A helix-borne phenylalanine, surrounded by aliphatic side chains and a rim of acidic ones, is the landmark of this site on a tail protein from an unclassified Caudoviricetes virus.

Target sequence: MVYMADDFSNIKTTLESAVIMQADISKIRHCVEDAGDLVKSDFTISELVDAFEQDHPFFLFQVEDDSKRRISVGPYLDRIFGSIVFTVYSPSGQANTGGAAITDFVYDKFQATNIDGIRLRDVRKIGSYKIEGWNTKVLQVSFEKNVSK

Starting 73-residue minibinder: SREAPRKAFKEILRGIDANPDSLDAPENRERLRRAARAYLALGDPRGRQAAEMLAKSPNPHLREIIREALAEQ

Predicted complex (target, then binder):
């Protein structure tokens, strides 16, 4: 239990930092969720309201650590599983390319890559929904990391 | 005009951005409650979406007041 919590915390910190860094480089507005709350953001609360009112696309993301599975016959190797869940908010008008740009960013930066020993797998769209004038798309990137015991 | 409730609400939010502890004062919470109700009463779906995002705020007073306003419609 204690080892699992520490391992997930390190993975979460590493992945959050990587997503934030790449979003900053790409100049994409973003917020970090944890347990359903916004815990970090590159905009203020008033700017977040402005984003919706002025049709500025952005994304939220959360690193979800999920499970640990024994992957060897012996006690030497465990694999920790989780995912990064991106929620992409974009205006739904014909001139709206921001949602596609954020989607491309997620695929380009996080699909089938390795970040500091954490292997990211395929990006999958796991949901979408519409509210008048806005599209929301949910992308999941599964990850795994082998931990020696 | 419809612009006045929008400006008033955003001005209060900017104040909270500058001083999150300002909501420790009951009079500031009541001001926020009235402004949030007026903002949502405009009926703009973008405003409702924005409020739903504010309901996730780590500021507990802001979060609670916005959730209450959303429930009232």
């Amino acid at each position: 239990m204690v080892y699992m919590a520490d391992d997930f915390s390190n993975i979460k910190t590493t992945l959050e930092s990587a997503v934030i860094m790449q979003a900053d480089i790409s100049k994409i507005r973003h917020c970090v969720e944890d347990a359903g709350d916004l815990v970090k953001s590159d905009f203020t609360i008033s700017e977040l309201v402005d984003a919706f009112e002025q049709d500025h696309p952005f994304f939220l993301f959360q690193v979800e650590d999920d499970s640990k599975r024994r992957i060897s016959v012996g006690p030497y190797l465990d694999r920790i599983f989780g995912s990064i869940v991106f929620t992409v908010y974009s205006p739904s008008g014909q001139a709206n390319t921001g949602g596609a740009a954020i989607t491309d960013f997620v695929y380009d930066k996080f699909q089938a890559t390795n970040i500091d020993g954490i292997r990211l797998r395929d990006v999958r769209k796991i949901g979408s929904y519409k509210i008048e004038g806005w599209n929301t798309k949910v992308l999941q990137v599964s990850f795994e990391k082998n931990v020696s015991k | 005009s419809r612009e006045a409730p929008r400006k008033a609400f955003k001005e209060i939010l900017r104040g909270i951005d500058a001083n999150p502890d300002s909501l420790d004062a009951p009079e500031n919470r009541e001001r926020l409650r009235r402004a949030a109700r007026a903002y949502l009463a405009l009926g703009d779906p973008r405003g409702r979406q924005a409020a739903e995002m504010l309901a996730k705020s780590p500021n507990p007073h802001l979060r609670e007041i916005i959730r209450e306003a959303l429930a009232e419609q």

That landmark is target Phe52, on the helix carrying Ile45, Val49 and Glu53. The four-helix binder meets it mainly through helices 1 and 3. All structures and outcomes here come from computation, not from an assay. Each variant mutates the current lead, the best binder so far.

## Variant 1

Ile16 to Met accompanies Met53 to Ile. Ile16 grazes target Ile45, while Met53, on helix 3, fills a pocket of target Leu38, Leu48, Phe52, Phe58, Leu60 and Tyr89. Modelling suggests the pair hinders recognition. Ile53 reaches only target Leu48, Phe52 and Tyr89, so the shorter, branched side chain probably underfills the pocket.

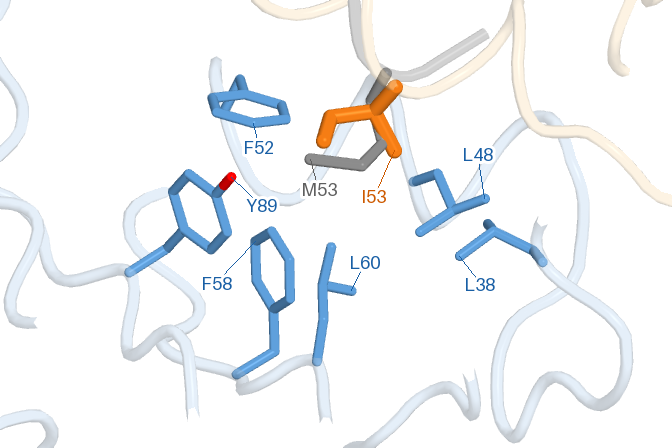
Met53 to Ile among target Leu38, Phe52 and Tyr89, with the old side chain gray, the new orange and target residues blue. Each close-up shows one of several predicted models, with close polar atoms joined by dashes; the text goes by what most predictions agree on, which may be fewer bonds.

## Variant 2

Gln49 to Arg and Pro58 to Gln replace residues resting on target Phe52 and Leu38, respectively. The pair is a predicted gain for binding and becomes the current lead. Arg49 stays on Phe52, while Gln58, in the loop after helix 3, shifts to target Val39. These contacts don't clearly explain the gain.

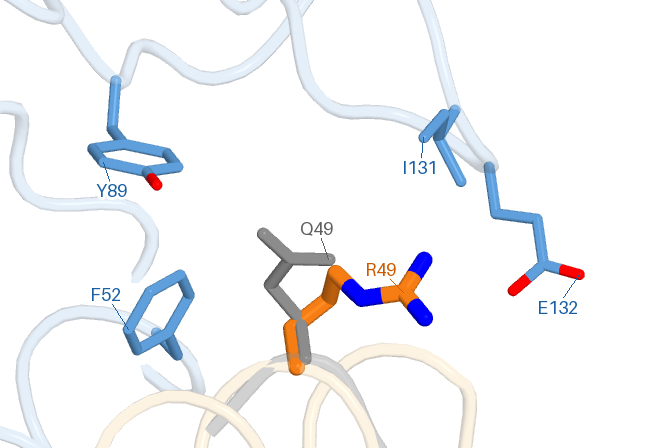
Gln49 to Arg near target Phe52, Tyr89, Ile131 and Glu132.

## Variant 3

Pro45 to Lys joins Met53 to Phe and Lys56 to Arg. Pro45 touches target Glu132, Met53 occupies the pocket, and Lys56 engages target Glu33 and Leu38. Incorporating them is expected to reduce affinity. Those contacts persist and Arg56 adds a bond to target Gly36, but binder Arg6 and Lys10 lose packing against target Glu53. No single cause stands out.

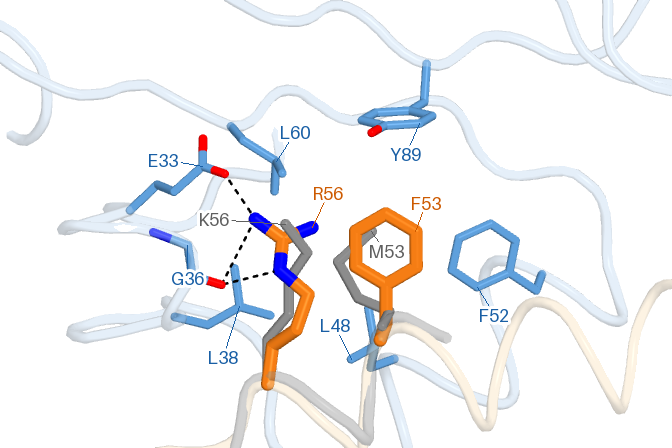
Met53 to Phe and Lys56 to Arg near target Glu33, Gly36 and Phe52.

## Variant 4

Arg6 to His, Arg46 to His and Gln58 to Val come together. Arg6 salt-bridges target Glu53, Arg46 contacts target Phe52 and the Glu53 backbone, and Gln58 touches target Val39. The binder is predicted to be less potent. His6 keeps only a hydrogen bond, His46 turns to target Trp134, and Val58 stays on Val39. Losing positive charge beside an acidic rim may be responsible.

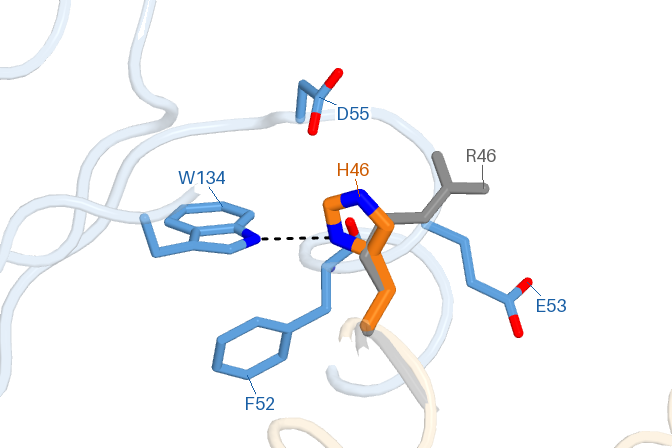
Arg46 to His near target Phe52, Glu53, Asp55 and Trp134.

## Variant 5

Pro45 to Leu alters the contact with target Glu132, and Ser57 to Leu replaces a loop residue with no stable partner. The modelled complex shows improved binding, making this the current lead. Leu45 adds target Ile131, Leu57 covers target Leu38, Ile45 and Leu48, and binder Arg63 now pairs with target Asp37. Extra hydrophobic burial is the likely benefit.

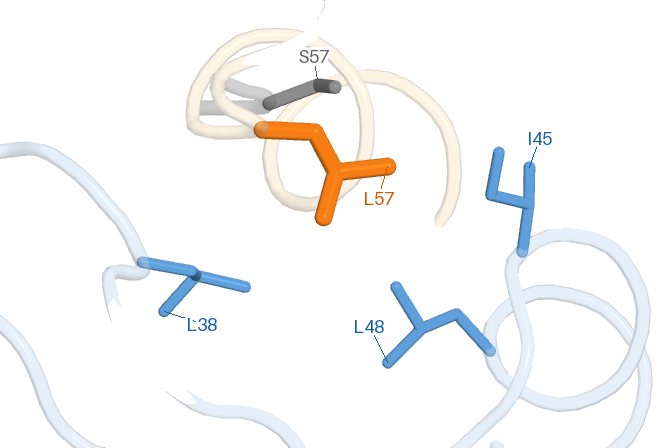
Ser57 to Leu beside target Leu38, Ile45 and Leu48.

## Variant 6

Arg49 to Gln is combined with Met53 to Phe and Lys56 to Arg. Arg49 lies against target Phe52 and Ile131, Met53 in the pocket, and Lys56 against target Glu33, Asp37 and Leu38. Our model suggests enhanced recognition, and this becomes the current lead.

Gln49 hydrogen-bonds to target Trp134 and the Glu132 backbone, Phe53 contacts the whole pocket, and Arg56 keeps the Glu33 salt bridge while reaching the target's Gly36 backbone. The latter two mutations also appeared in variant 3, so their value apparently depends on the surrounding sequence.

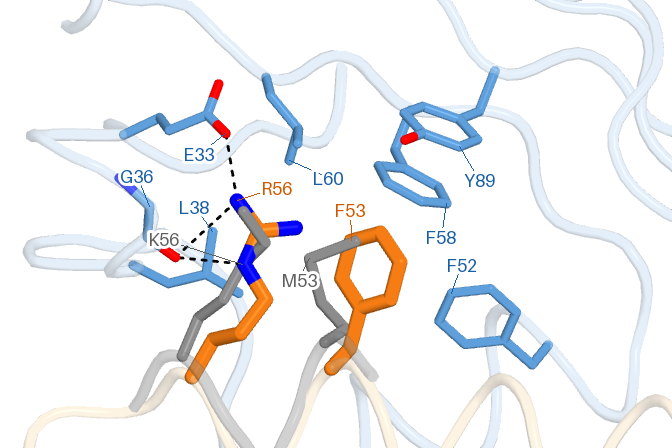
Met53 to Phe and Lys56 to Arg near target Glu33, Gly36, Phe52 and Phe58.

## Variant 7

Leu13 to Trp comes with Tyr39 to His. On helix 1, Leu13 covers target Ile45, Ser46 and Val49; on helix 2, Tyr39 hydrogen-bonds to target Glu53. This is a large computed loss for binding. Trp13 keeps its neighbours, but His39 loses the bond and binder Leu62 leaves Ile45. Crowding and histidine's shorter reach could both contribute.

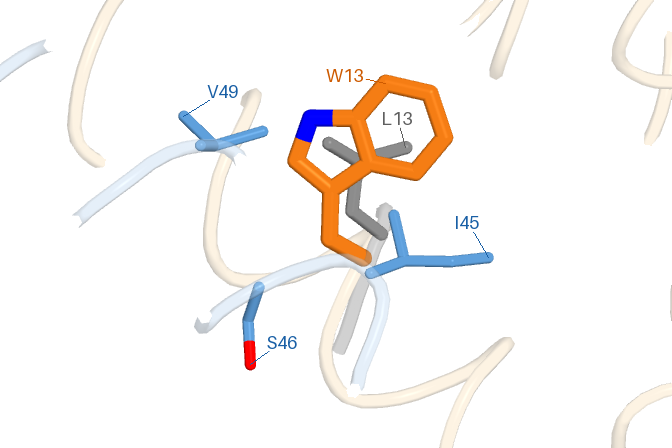
Leu13 to Trp beside target Ile45, Ser46 and Val49.

## Variant 8

The mutations are Ile16 to Val, Ala50 to Val and Glu68 to Arg. Ile16 touches target Ile45, Ala50 sits against target Val49 and Phe52, and Glu68 has no lasting contact. Predicted affinity falls sharply. Val50 keeps both partners, but Val16 recedes and binder Leu13 loses target Ser46 and Val49. Added bulk at position 50 may prop the interface open.

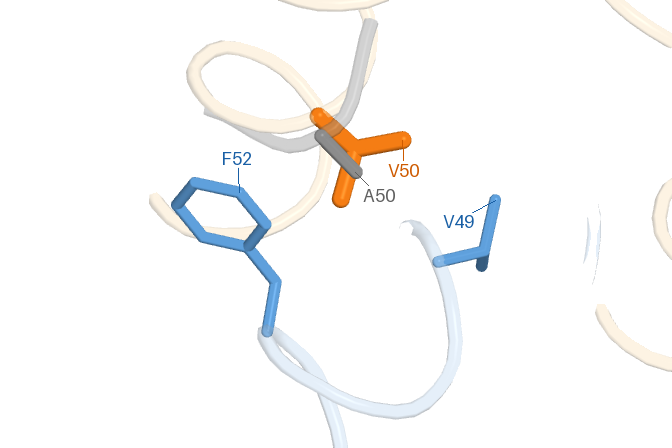
Ala50 to Val beside target Val49 and Phe52.

## Variant 9

Asp17 to Arg, Arg46 to Glu and Ala71 to Glu all alter charge. Asp17 hydrogen-bonds to target Thr44, Ile45 and Ser46, Arg46 engages target Phe52 and Asp55, and Ala71 has no steady partner. The modelled binder is far less potent. It has no reliable placement, so contacts can't explain this, though both charge reversals plausibly break polar pairings.

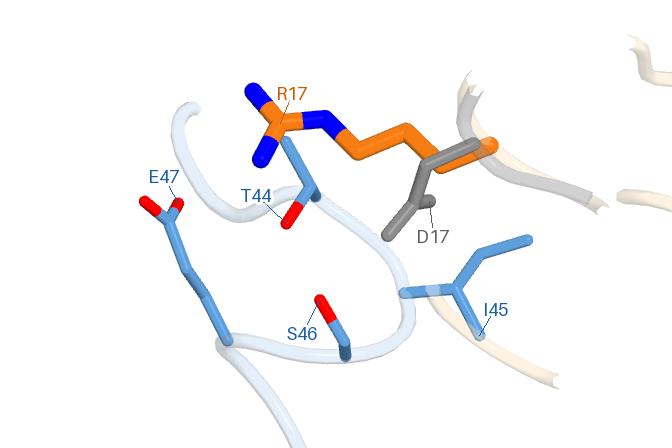
Asp17 to Arg, overlaid on the earlier pose, near target Thr44, Ile45 and Ser46.

## Variant 10

Phe53 to Tyr changes the pocket residue, and Gln58 to Lys the contact with target Val39. The complex shows strongly impaired binding in the prediction. Tyr53 hydrogen-bonds to target Tyr89 and Lys58 adds target Asp37, while binder Arg46 loses its bond to the target's Phe52 backbone. Burying a hydroxyl may cost more than the new bond repays.

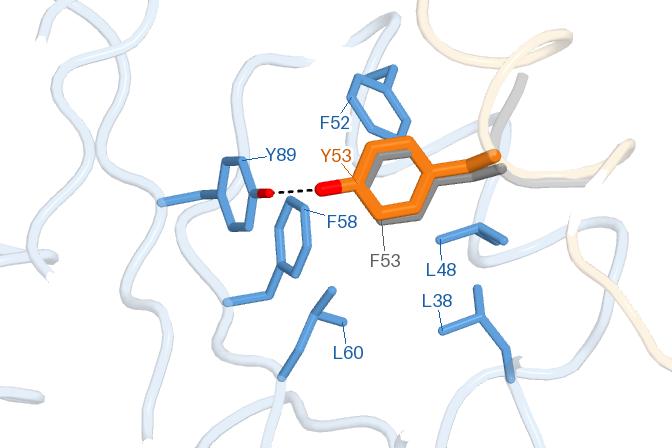
Phe53 to Tyr among target Phe52, Phe58, Leu60 and Tyr89.

## Variant 11

Arg14 to Gly and Leu54 to Asp replace residues that graze target Ser46 and rest on target Val49, respectively. Our model suggests they severely hinder recognition. The binder's position becomes uncertain, leaving only general chemistry: glycine may destabilize helix 1, and aspartate suits a nonpolar surface poorly.

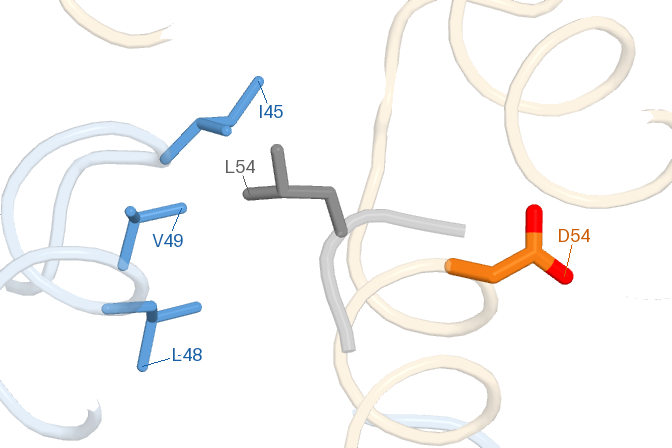
Leu54 to Asp near target Ile45, Leu48 and Val49.

## Variant 12

Lys10 to Asn, Leu13 to Ser and Phe53 to Val all shorten side chains. Lys10 salt-bridges target Asp50 and Glu53, Leu13 covers the target helix, and Phe53 fills the pocket. The predicted loss for binding is large. Asn10 forfeits the bridges, Ser13 retains only target Ser46, and Val53 only target Leu48 and Phe52. Lost charge pairing and lost burial probably add up.

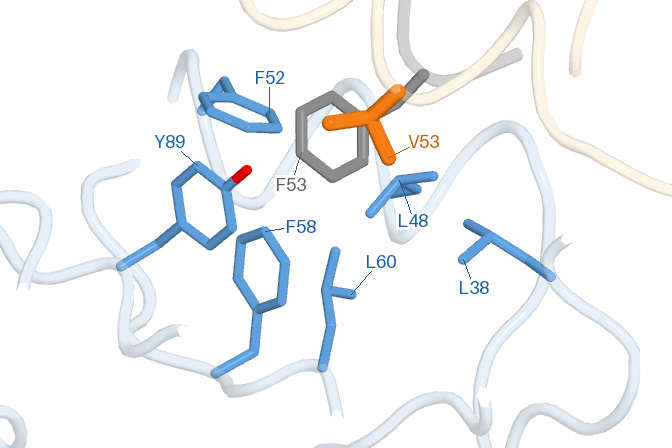
Phe53 to Val among target Leu38, Leu48, Phe52 and Tyr89.

## Variant 13

Tyr39 to His and Leu45 to Lys change the partners of target Glu53 and Glu132, respectively. Incorporating them lowers expected affinity. Lys45 still touches Glu132, but His39 loses the hydrogen bond, and binder Leu13 and Leu54 slip off target Val49. As in variant 7, histidine seems too short to replace tyrosine.

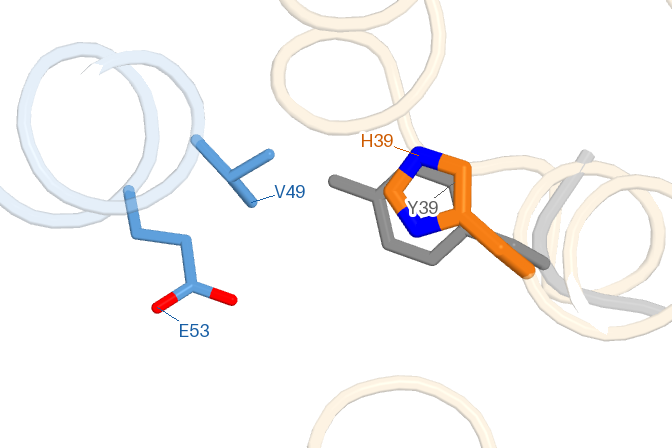
Tyr39 to His near target Val49 and Glu53.

## Variant 14

Arg6 to Asn and Arg48 to Lys accompany Phe53 to Tyr. Arg6 now only brushes target Glu53, Arg48 has no stable contact, and Phe53 holds the pocket. Computed potency is far below that of the current lead. No dependable pose emerges to explain why, though Tyr53, shared with variant 10, is a reasonable suspect.

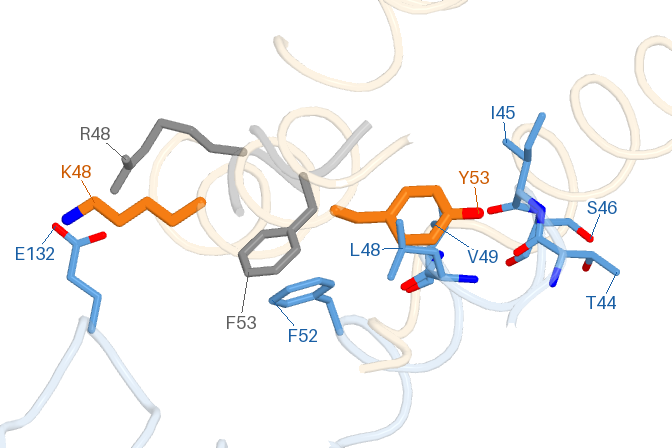
Phe53 to Tyr and Arg48 to Lys, overlaid on the earlier pose, with target Leu48, Phe52 and Glu132.

## Variant 15

Ala50 to Phe enlarges the residue facing target Val49 and Phe52, while Leu62 to Pro changes helix 4's contact with target Ile45. Modelled binding is greatly impaired. Phe50 adds target Leu48, but Pro62 scarcely reaches Ile45, and binder Lys10 and Tyr39 lose their bonds to target Asp50 and Glu53. Despite new salt bridges from binder Arg14, wedging and helix distortion may dominate.

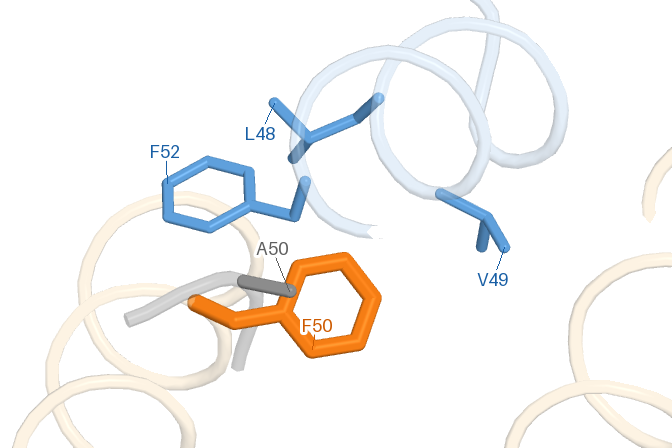
Ala50 to Phe beside target Leu48, Val49 and Phe52.

## Variant 16

Arg56 to Trp is paired with Leu62 to Gln. Arg56 holds target Glu33, Gly36 and Leu38, and Leu62 leans on target Ile45. The model suggests much poorer recognition. The new contacts can't be assigned with confidence, but giving up a salt bridge and a nonpolar contact is plausibly costly.

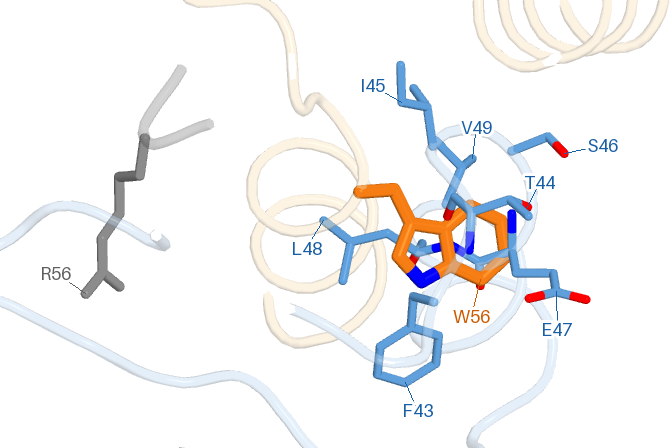
Arg56 to Trp, overlaid on the earlier pose, with target Phe43, Ile45 and Leu48.

## Variant 17

Arg14 to Ser accompanies Asp17 to Leu. Arg14 skims target Ser46, while Asp17 bonds to the target's Thr44 and Ser46 side chains and the Ile45 and Ser46 backbone. This is a large predicted loss for binding. Leu17 merely touches Ile45, and binder Leu13 and Ile16 lose packing. Aspartate probably caps the start of the target helix, which leucine cannot do.

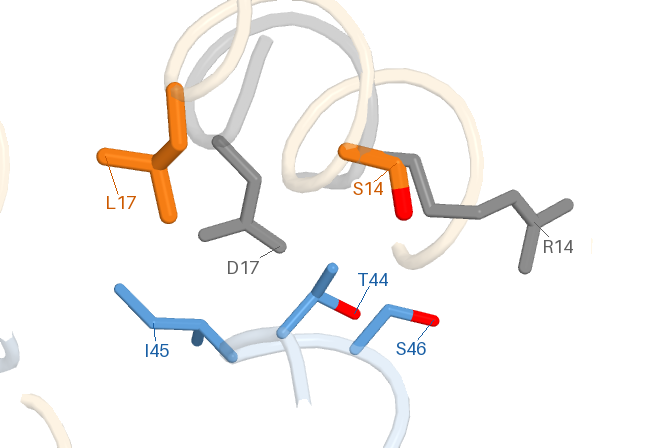
Asp17 to Leu and Arg14 to Ser near target Thr44, Ile45 and Ser46, with the old binder overlaid on the new pose.

## Variant 18

Arg56 to His and Gln58 to Arg move a positive charge. Arg56 engages target Glu33, Gly36 and Leu38, and Gln58 touches target Val39. The pair is expected to reduce affinity. His56 keeps only the backbone bond to Leu38. Arg58 gains salt bridges to target Asp34 and Asp37, which apparently fail to compensate.

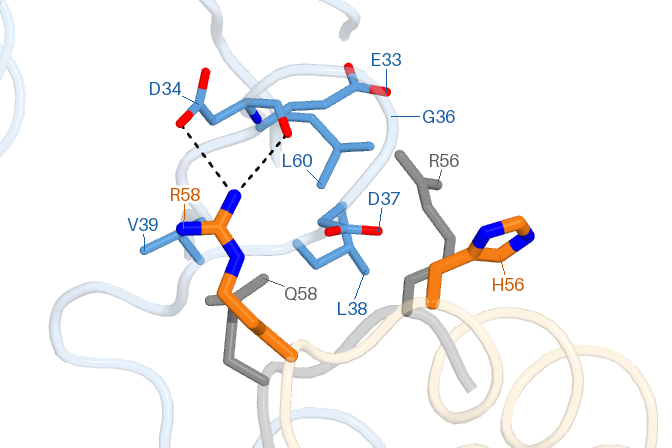
Gln58 to Arg and Arg56 to His near target Glu33, Asp34, Asp37 and Leu38.

## Variant 19

Arg14 to Lys, Leu45 to Lys and Leu57 to Asp come together. Arg14 brushes target Ser46, Leu45 touches target Glu132, and Leu57 covers target Leu38, Ile45 and Leu48. The computed complex shows severely impaired binding. Lys14 changes little and Lys45 salt-bridges Glu132, but Asp57 hardly meets its patch, which probably disfavors a charge.

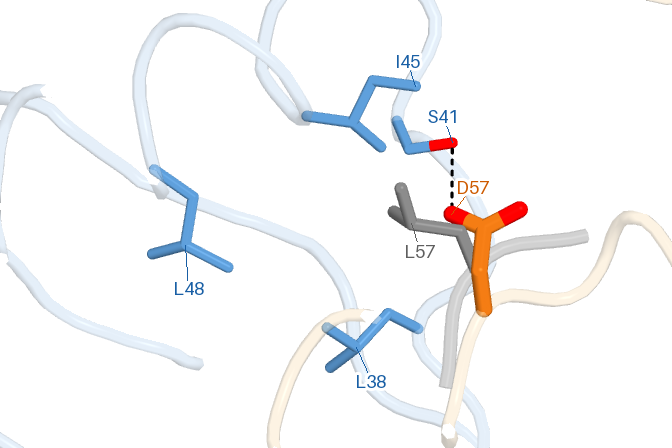
Leu57 to Asp near target Leu38, Ser41, Ile45 and Leu48.

## The final design

Variant 6 is the best overall, predicted to bind far better than the start. It carries Pro45 to Leu, Met53 to Phe, Lys56 to Arg, Ser57 to Leu and Pro58 to Gln.

Final sequence: SREAPRKAFKEILRGIDANPDSLDAPENRERLRRAARAYLALGDLRGRQAAEFLARLQNPHLREIIREALAEQ

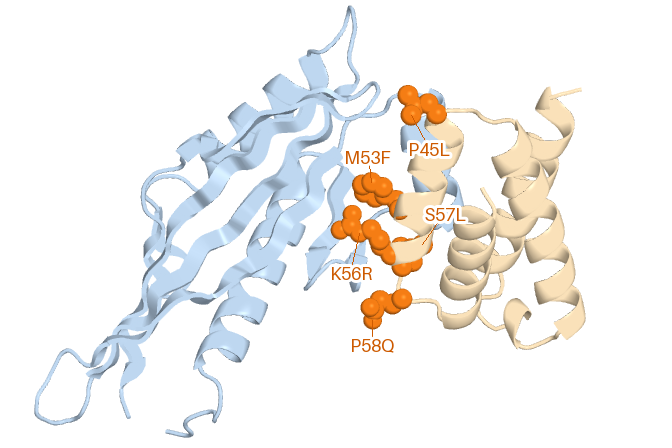
The final complex, with the target pale blue, the binder pale orange and side chains that differ from the start as orange spheres.

## What this target wants

Every variant combines mutations, so individual preferences are inferred. The predictions favor a hydrophobic centre on the binder: Phe53 in the pocket beside target Phe52, Leu57 on the adjoining patch, and Leu13, Leu54 and Leu62 over target Ile45 and Val49. Binder position 50 appears best kept as small as alanine.

Around that centre, they favor polar side chains of suitable reach. Binder Asp17 caps the target helix, Lys10 and Tyr39 hold target Glu53, Gln49 bonds to target Trp134, and Arg46 and Arg56 meet target Asp55 and Glu33.

They disfavor branched aliphatics or tyrosine at binder position 53, bulk at 13 or 50, aspartate at 54 or 57, lysine at 45, and histidine at 39 or 56. New salt bridges at the rim do not rescue predicted binding when established packing or hydrogen bonds are lost.